# Shaping a minibinder against a Tat pathway signal sequence domain protein

The target is a Tat pathway signal sequence domain protein.

Target sequence: MKNALAIIFALCCASPAIAQDTPVAPENAAAFTLELNALHPAAAGCRVTFLATNELGSQLDRASVEMALFDSAGTIDRIVTLDFRALSQGKTKVLQFELAGLDCDNVGRVLINDITACEGPDLVATACLAGLVTTTRSDIAFGA

Starting minibinder: MPWRITVFTDDDDYDVTADTLEEVAEKAQAKLDELREEYGDGVDLELTEEDGDEFYQVSAPDNVAEVIATAIEEFGFGPSDEAAAFLNQ

The predicted pose of the binder on its target:
């Protein structure tokens, strides 16, 4: 009992932090990164800022994303399509738009519902979805 | 250093270029106002400098100078001295 078996058991606790044991680095693979950067109150609604970065290895002639916005109660508020248009390899685009009649504090989640366009001379149509990486700098959940 | 603003509609894009931010803003504002007569809120704007790494796109903007000011102040667009000159006019 005094064999310090409980001490050996302390071994244990070091292991449970492996919930992040698969650090897949997106930069080693083709990536299309979308970041929900900010939501700011505006005169007629909520101004939302996204960052898009193209690291797919080829020119994007058009990227378009359908997003579903949910309120804080989990009810869908609206669906919008964001057209990021063209974006050269290795470039970042800031896209800003206003959601009319929306209180920024009432947004609970932004879901990527569909990739509605992913076009480029050397891209298959599924490249944007296959390379999709999402992040948020807000308290609002963002992802597919 | 040439600046480019692209004014987008559903049908086409319209590149506006100039040697200064003030001039590109004036030209882009004129084009935006012209296209809004036909397309309403269906006109978007993208700012970039030639060979820049970042693009700033705004959906249905009203004022190009405000778009440029935001790009400079919040996202660090443009060479520091040209950006400062634009903000001080």
């Amino acid at each position: 009992m005094k064999n310090a078996l409980a001490i050996i058991f302390a071994l244990c606790c070091a292991s449970p932090a492996i919930a992040q044991d698969t650090p897949v680095a997106p930069e080693n693979a083709a990536a299309f990164t979308l970041e929900l950067n900010a939501l700011h109150p505006a005169a007629a609604g909520c101004r939302v800022t996204f960052l898009a970065t193209n690291e797919l290895g080829s020119q994007l002639d058009r990227a378009s994303v359908e997003m579903a916005l949910f309120d804080s109660a989990g009810t869908i508020d609206r669906i919008v399509t964001l057209d990021f248009r063209a974006l050269s390899q290795g470039k970042t685009k800031v896209l800003q738009f206003e959601l009319a009649g929306l209180d920024c504090d009432n947004v609970g989640r932004v879901l990527i519902n569909d990739i509605t366009a992913c076009e480029g001379p050397d891209l298959v149509a599924t490249a944007c979805l296959a390379g999709l990486v999402t992040t948020t700098r807000s308290d609002i959940a963002f992802g597919a | 250093m040439p600046w480019r603003i692209t004014v987008f509609t559903d049908d086409d894009d319209y590149d506006v270029t100039a040697d200064t931010l003030e001039e590109v803003a004036e030209k882009a504002q004129a084009k935006l106002d012209e296209l809004r007569e036909e397309y309403g809120d269906g006109v978007d704007l993208e700012l970039t400098e030639e060979d820049g790494d970042e693009f700033y796109q705004v959906s249905a903007p009203d004022n190009v100078a405000e778009v440029i000011a935001t790009a400079i102040e919040e996202f660090g667009f443009g060479p520091s001295d040209e950006a400062a000159a634009f903000l001080n006019q």

All structures and binding effects described here are computed, and none has been measured.

## Strand 4 and the side chains facing target R85 and K93

The first mutant is Q57H/V58L, a pair of swaps in the binder's strand 4. Q57 pairs its backbone with target V94 and Q96, hydrogen bonds to target K93 and the backbone of D83, and rests against K93 and L95. Its neighbor V58 only grazes target Q96.

The mutant ranks far worse than the start, which remains the working design. It has no reliable placement on the target, so there are no new contacts to read, and either swap could be responsible.

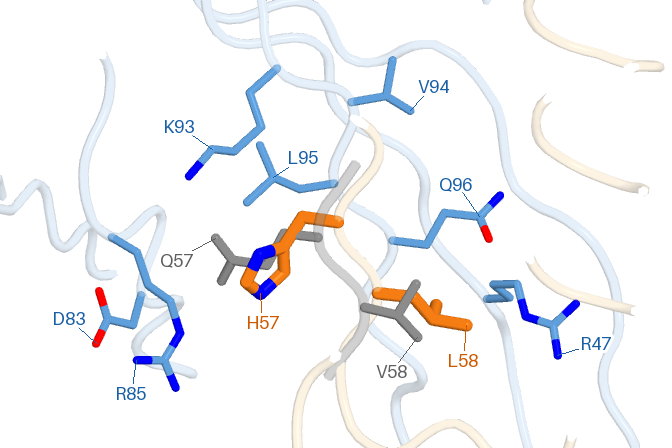
Q57H/V58L near target D83, K93, V94, L95 and Q96, with old side chains in gray, new ones in orange and target residues in blue. Throughout, dashed lines are the polar contacts of just the one model drawn; the text counts only contacts that most of the models share.

Next comes F8E/E46Y. In the binder's strand 1, F8 lies against target R85, while E46 in strand 3 forms a salt bridge with target K93.

This pair also ranks far worse, and the prediction settles on no convincing complex. Losing an aromatic face beside the arginine could be costly, as could losing the charge beside the lysine, but this mutant cannot separate the two.

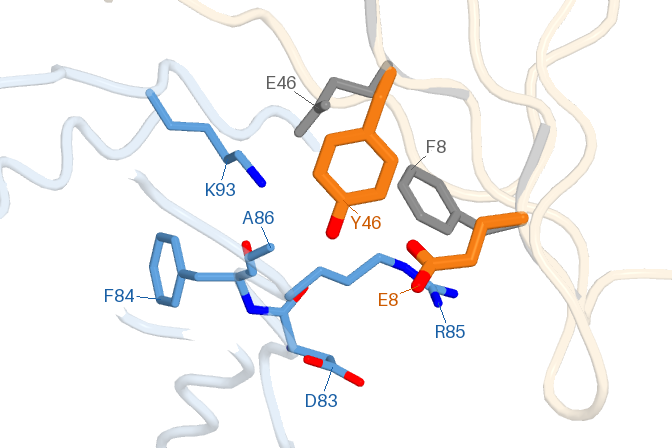
F8E/E46Y, laid onto the working design's pose, with target D83, R85, A86 and K93.

V58A trims the binder valine that brushes target Q96 down to alanine. The result ranks worse, and its position on the target is uncertain. So faint a contact hardly explains the drop. Valine favors β-strands more than alanine does, so it may help hold strand 4 in shape.

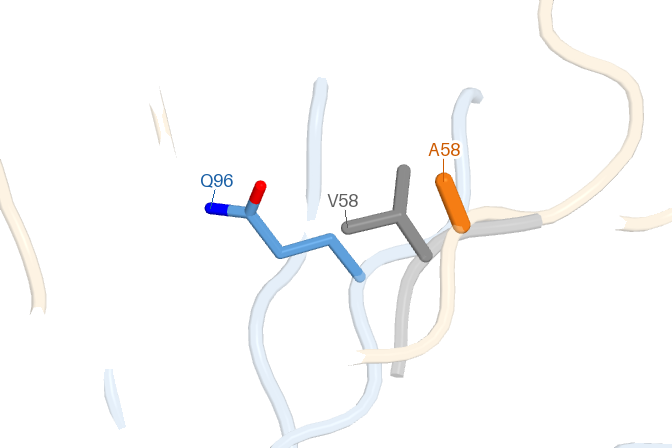
V58A beside target Q96.

E46R reverses the charge of the binder glutamate that pairs with target K93. The ranking is far worse, with no dependable binding arrangement. A likely reason is repulsion, since the swap brings a positive side chain toward target K93 and nearby R85.

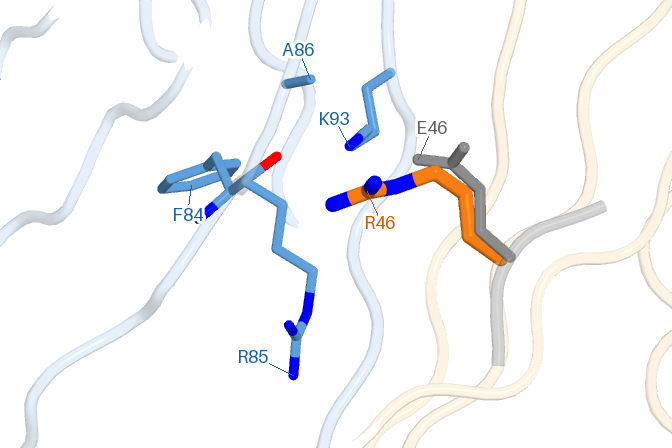
E46R, laid onto the working design's pose, with target F84, R85, A86 and K93.

E46D keeps the negative charge facing target K93 but shortens the side chain by one carbon. It ranks worse, though by less than the arginine mutant, and it too cannot be placed with confidence. Charge alone seems insufficient here: glutamate's extra reach probably helps it meet the lysine.

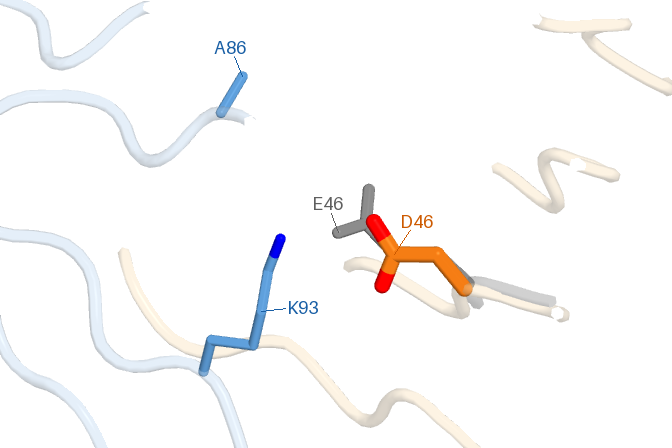
E46D, laid onto the working design's pose, with target A86 and K93.

## Helix 2

The binder's F75 extends from helix 2 to sit against target T49 and V94. F75V replaces its ring with a small, branched side chain.

The mutant ranks far worse and yields no trustworthy complex. Valine is still hydrophobic, but it is probably too short to span the gap between the helix and the target's sheet.

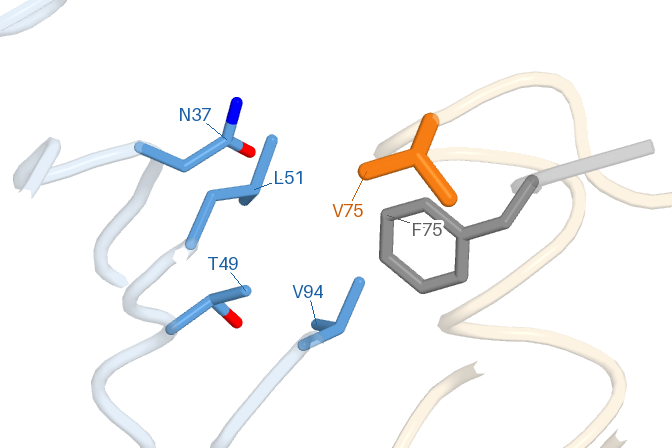
F75V with target N37, T49, L51 and V94.

## Along strand 4

S59G removes the side chain from a binder serine that leans on target F97 and shares a backbone hydrogen bond with target Q96. This mutant ranks better and becomes the working design.

G59 keeps the backbone bond and gives up the contact with F97. Elsewhere, target R85 trades its salt bridge with binder D44 for bridges with binder D13 and E46, while binder F55 loses its packing against target K91 and its backbone bond to T92. Glycine's small size and flexibility may let the binder settle a little differently against the target.

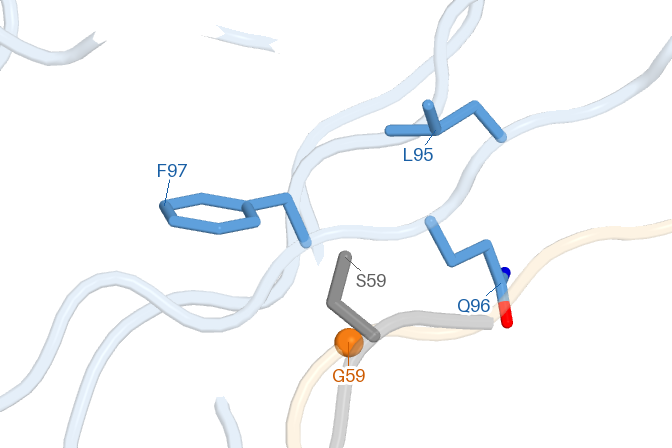
S59G with target L95, Q96 and F97.

On this new background, F8M/Q57H changes two residues that both touch target R85. Q57 also contacts target L95, hydrogen bonds to D83 and K93, and pairs with the backbone of V94 and Q96.

The pair ranks far worse, and no clear binding mode emerges. Methionine may be a poor substitute for a flat ring against arginine, but its effect cannot be untangled from the histidine's.

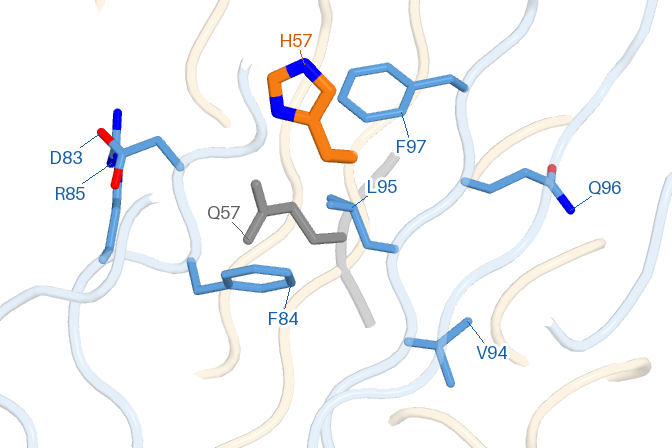
The Q57H swap with target D83, R85, V94, L95, Q96 and F97.

V58A returns, now next to G59, with the valine still making only glancing contact with target Q96. This time it ranks far worse, again without a credible placement. Perhaps a strand-favoring residue matters more when its neighbor is a flexible glycine.

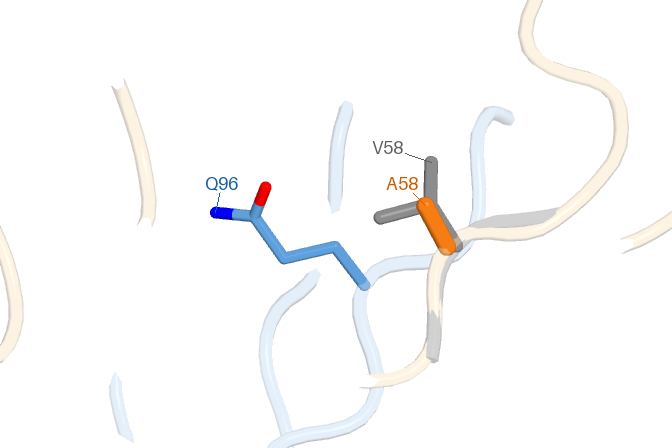
V58A and the nearby target residue Q96.

Y56A strips the ring from a binder tyrosine that lies across target V94 and Q96 and hydrogen bonds to Q96. A far worse ranking follows, and the complex is too uncertain to inspect. Alanine presumably leaves this part of the target's strand uncovered. It also drops the hydrogen bond, so the mutant does not tell us which loss matters.

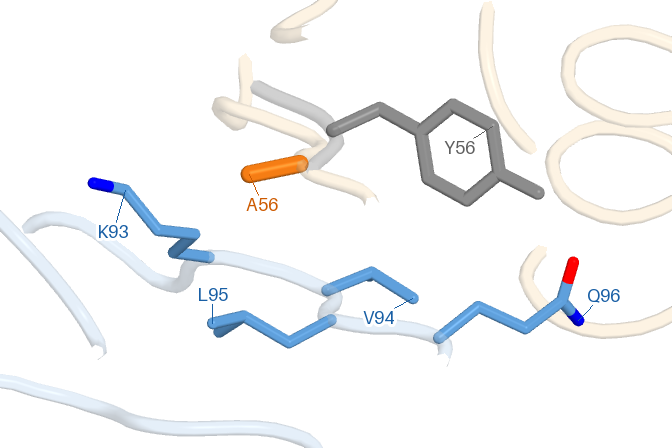
Y56A with target K93, V94, L95 and Q96.

Q57M exchanges an amide for a nonpolar side chain of similar length. Besides its backbone pairing, the binder glutamine touches target R85 and L95 and hydrogen bonds to target K93 and the D83 backbone.

It ranks far worse, with no well-defined position on the target. That suggests a need for a polar side chain here, since methionine offers bulk but little hydrogen bonding. The working design still carries only S59G.

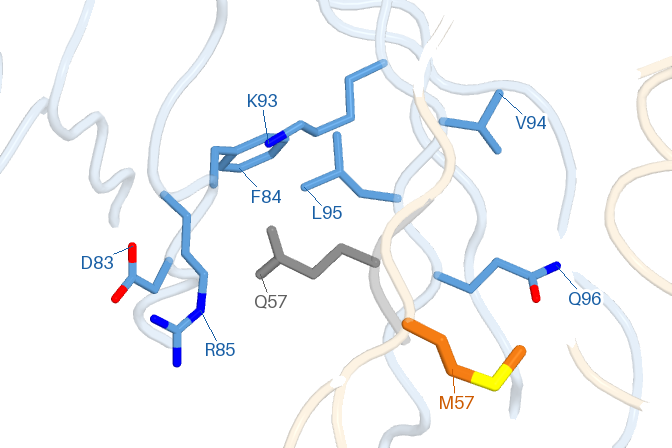
Q57M with target D83, R85, K93, V94, L95 and Q96.

## The acidic loop and strand 1

E49D shortens a glutamate in the binder loop that leads into strand 4, where it makes no lasting contact with the target. The mutant ranks far better, and E49D joins S59G in the working design.

D49 has no steady target partner either, and the only other change is that binder Q57 stops resting on target R85. The contacts do not explain the gain. One possibility is that aspartate, which is common in turns, favors a useful shape for the loop.

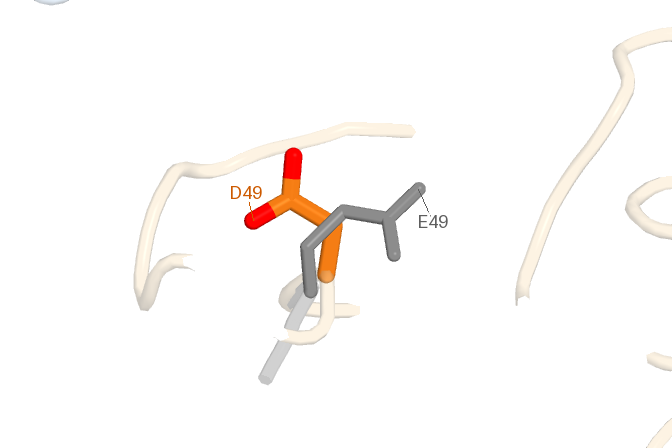
E49D, with no target residue close enough to be drawn.

F8E now appears on its own, putting an acid in place of the binder ring that lies against target R85. It ranks far worse.

E8 still touches R85 and even forms a salt bridge with it. The arginine seems better served here by a broad aromatic surface, perhaps because an exposed charge pair gains little over the same groups surrounded by water. An added salt bridge does not guarantee a better design.

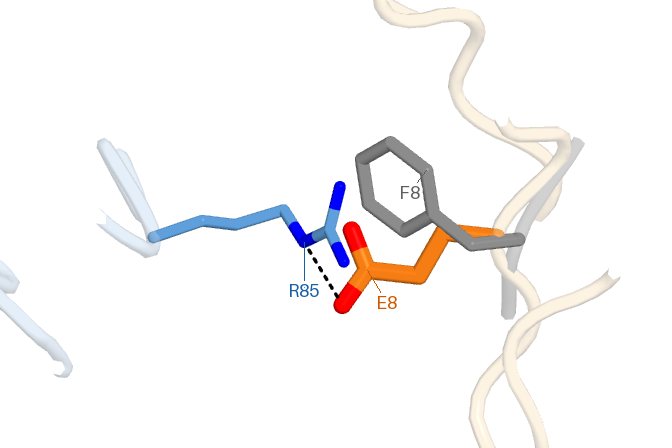
F8E beside target R85.

Also in strand 1, T6W installs a large ring where the binder's threonine just skims target R85. The outcome is a worse ranking.

The tryptophan engages R85 no more than the threonine does, although binder D49 picks up a salt bridge with target K91. The swap may sacrifice a good strand former for bulk that finds nothing to pack against.

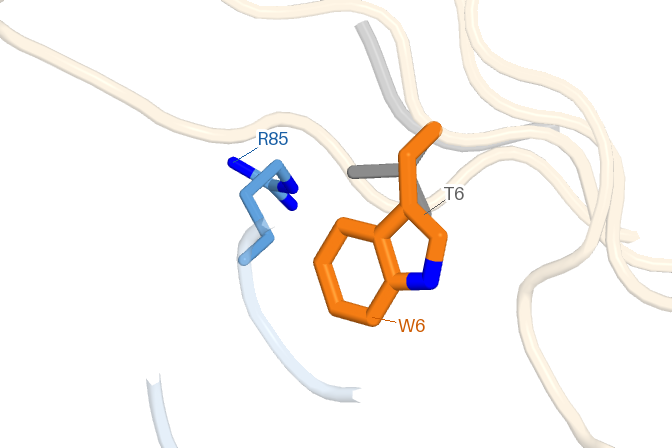
T6W beside target R85.

Back in the loop, D53E lengthens a binder aspartate that hydrogen bonds to target S88 and meets target K91 through both packing and a salt bridge. The ranking is essentially unchanged, and the working design keeps D53.

E53 retains the hydrogen bond and the packing but loses the salt bridge. That particular bridge may therefore contribute little, at least while an acid stays near the lysine.

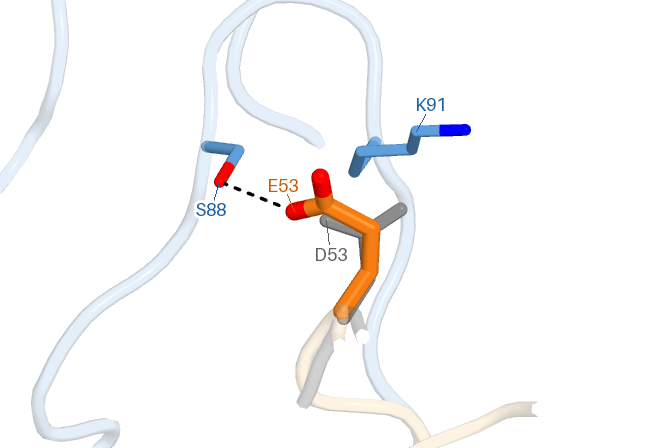
D53E with target S88 and K91.

## Strands 3 and 4

Y56M/Q57H changes adjacent residues in the binder's strand 4. Y56 covers target V94 and Q96 and hydrogen bonds to Q96. Q57 pairs with the backbone of those same residues, touches target L95 and hydrogen bonds to the backbone of target D83. The mutant ranks better, so the working design takes on both swaps.

M56 still covers V94 and Q96, and H57 keeps the backbone pairing while resting on target L95 and F97. The side-chain hydrogen bonds to Q96 and D83 disappear. Farther away, binder D49 gains a salt bridge with target K91, binder D53 settles against target S88, and binder F75 reaches target L51.

Set beside Y56A, this suggests that position 56 needs bulk more than a hydroxyl. Histidine may suit position 57 by staying polar while offering a ring for packing. Neither swap can take the credit alone, however, and Q57H also appears in two far worse mutants with other partners and backgrounds.

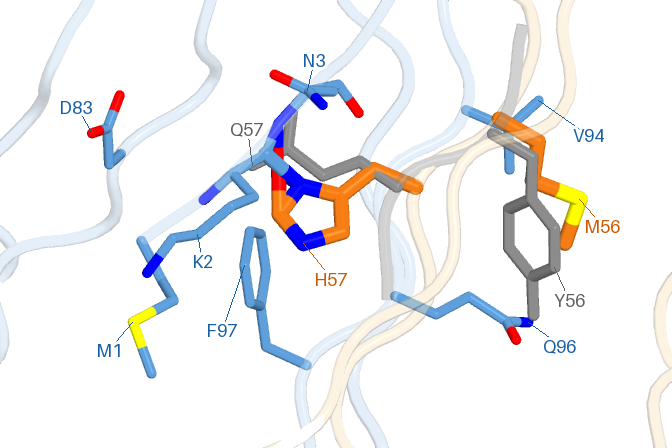
Y56M/Q57H with target residues including D83, V94, Q96 and F97.

E46L/F55G removes the binder acid that pairs with target K93, along with the side chain of binder F55, whose backbone hydrogen bonds to target V94. This mutant ranks far worse.

The binder is modelled in a different position, with L46 against target L82, D83 and F97, and the G55 backbone paired with target Q96 and E98. Losing the salt bridge, loosening the strand with glycine, or both may let strand 4 slip along the target.

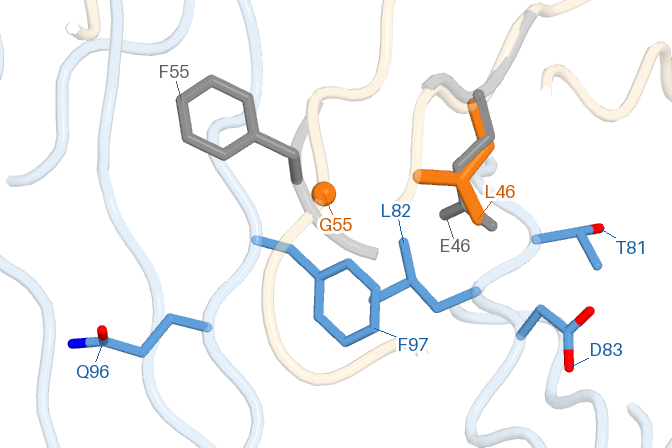
E46L/F55G, with the old binder laid onto the new pose, near target L82, D83, Q96 and F97.

## What this target wants from a binder

The best design carries E49D/Y56M/Q57H/S59G. It ranks far better than the start, and its interface is predicted with confidence.

Final sequence: MPWRITVFTDDDDYDVTADTLEEVAEKAQAKLDELREEYGDGVDLELTDEDGDEFMHVGAPDNVAEVIATAIEEFGFGPSDEAAAFLNQ

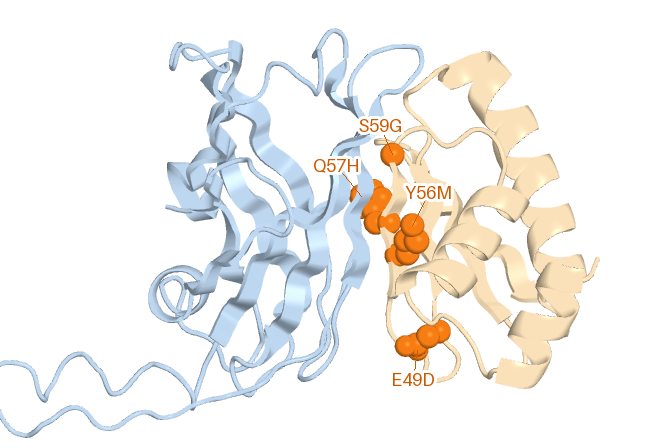
The whole final complex, with the target in pale blue, the binder in pale orange and the side chains that differ from the start as orange spheres.

The predictions favor a binder built around strand pairing, with the backbones of binder F55, H57 and G59 bonded to target V94 and Q96. Position 56 does best with a sizable side chain, tyrosine or methionine, covering those target residues. Position 57 favors a polar one: glutamine, or histidine in the company of M56. Valine is preferred at 58 despite its modest contact, and glycine ranks above serine at 59.

Around that strand, the predictions favor aromatic rings at binder position 8, against target R85, and at 75, against target L51 and V94. They also favor acids facing the target's basic residues. Binder E46 meets target K93, binder D13 meets target R85, and the loop's D49, D51 and D53 gather around target K91, though D13 and D51 are never varied. Aspartate is strongly preferred to glutamate at 49, for reasons the contacts leave open, while either acid serves at 53.

The swaps to avoid, by these predictions, are those that shrink binder positions 56 or 58 to alanine or 75 to valine, shorten or reverse the charge at 46, put methionine at 57, or add tryptophan at 6. The ring at 8 is also worth keeping over a glutamate, even one that forms a salt bridge with the target.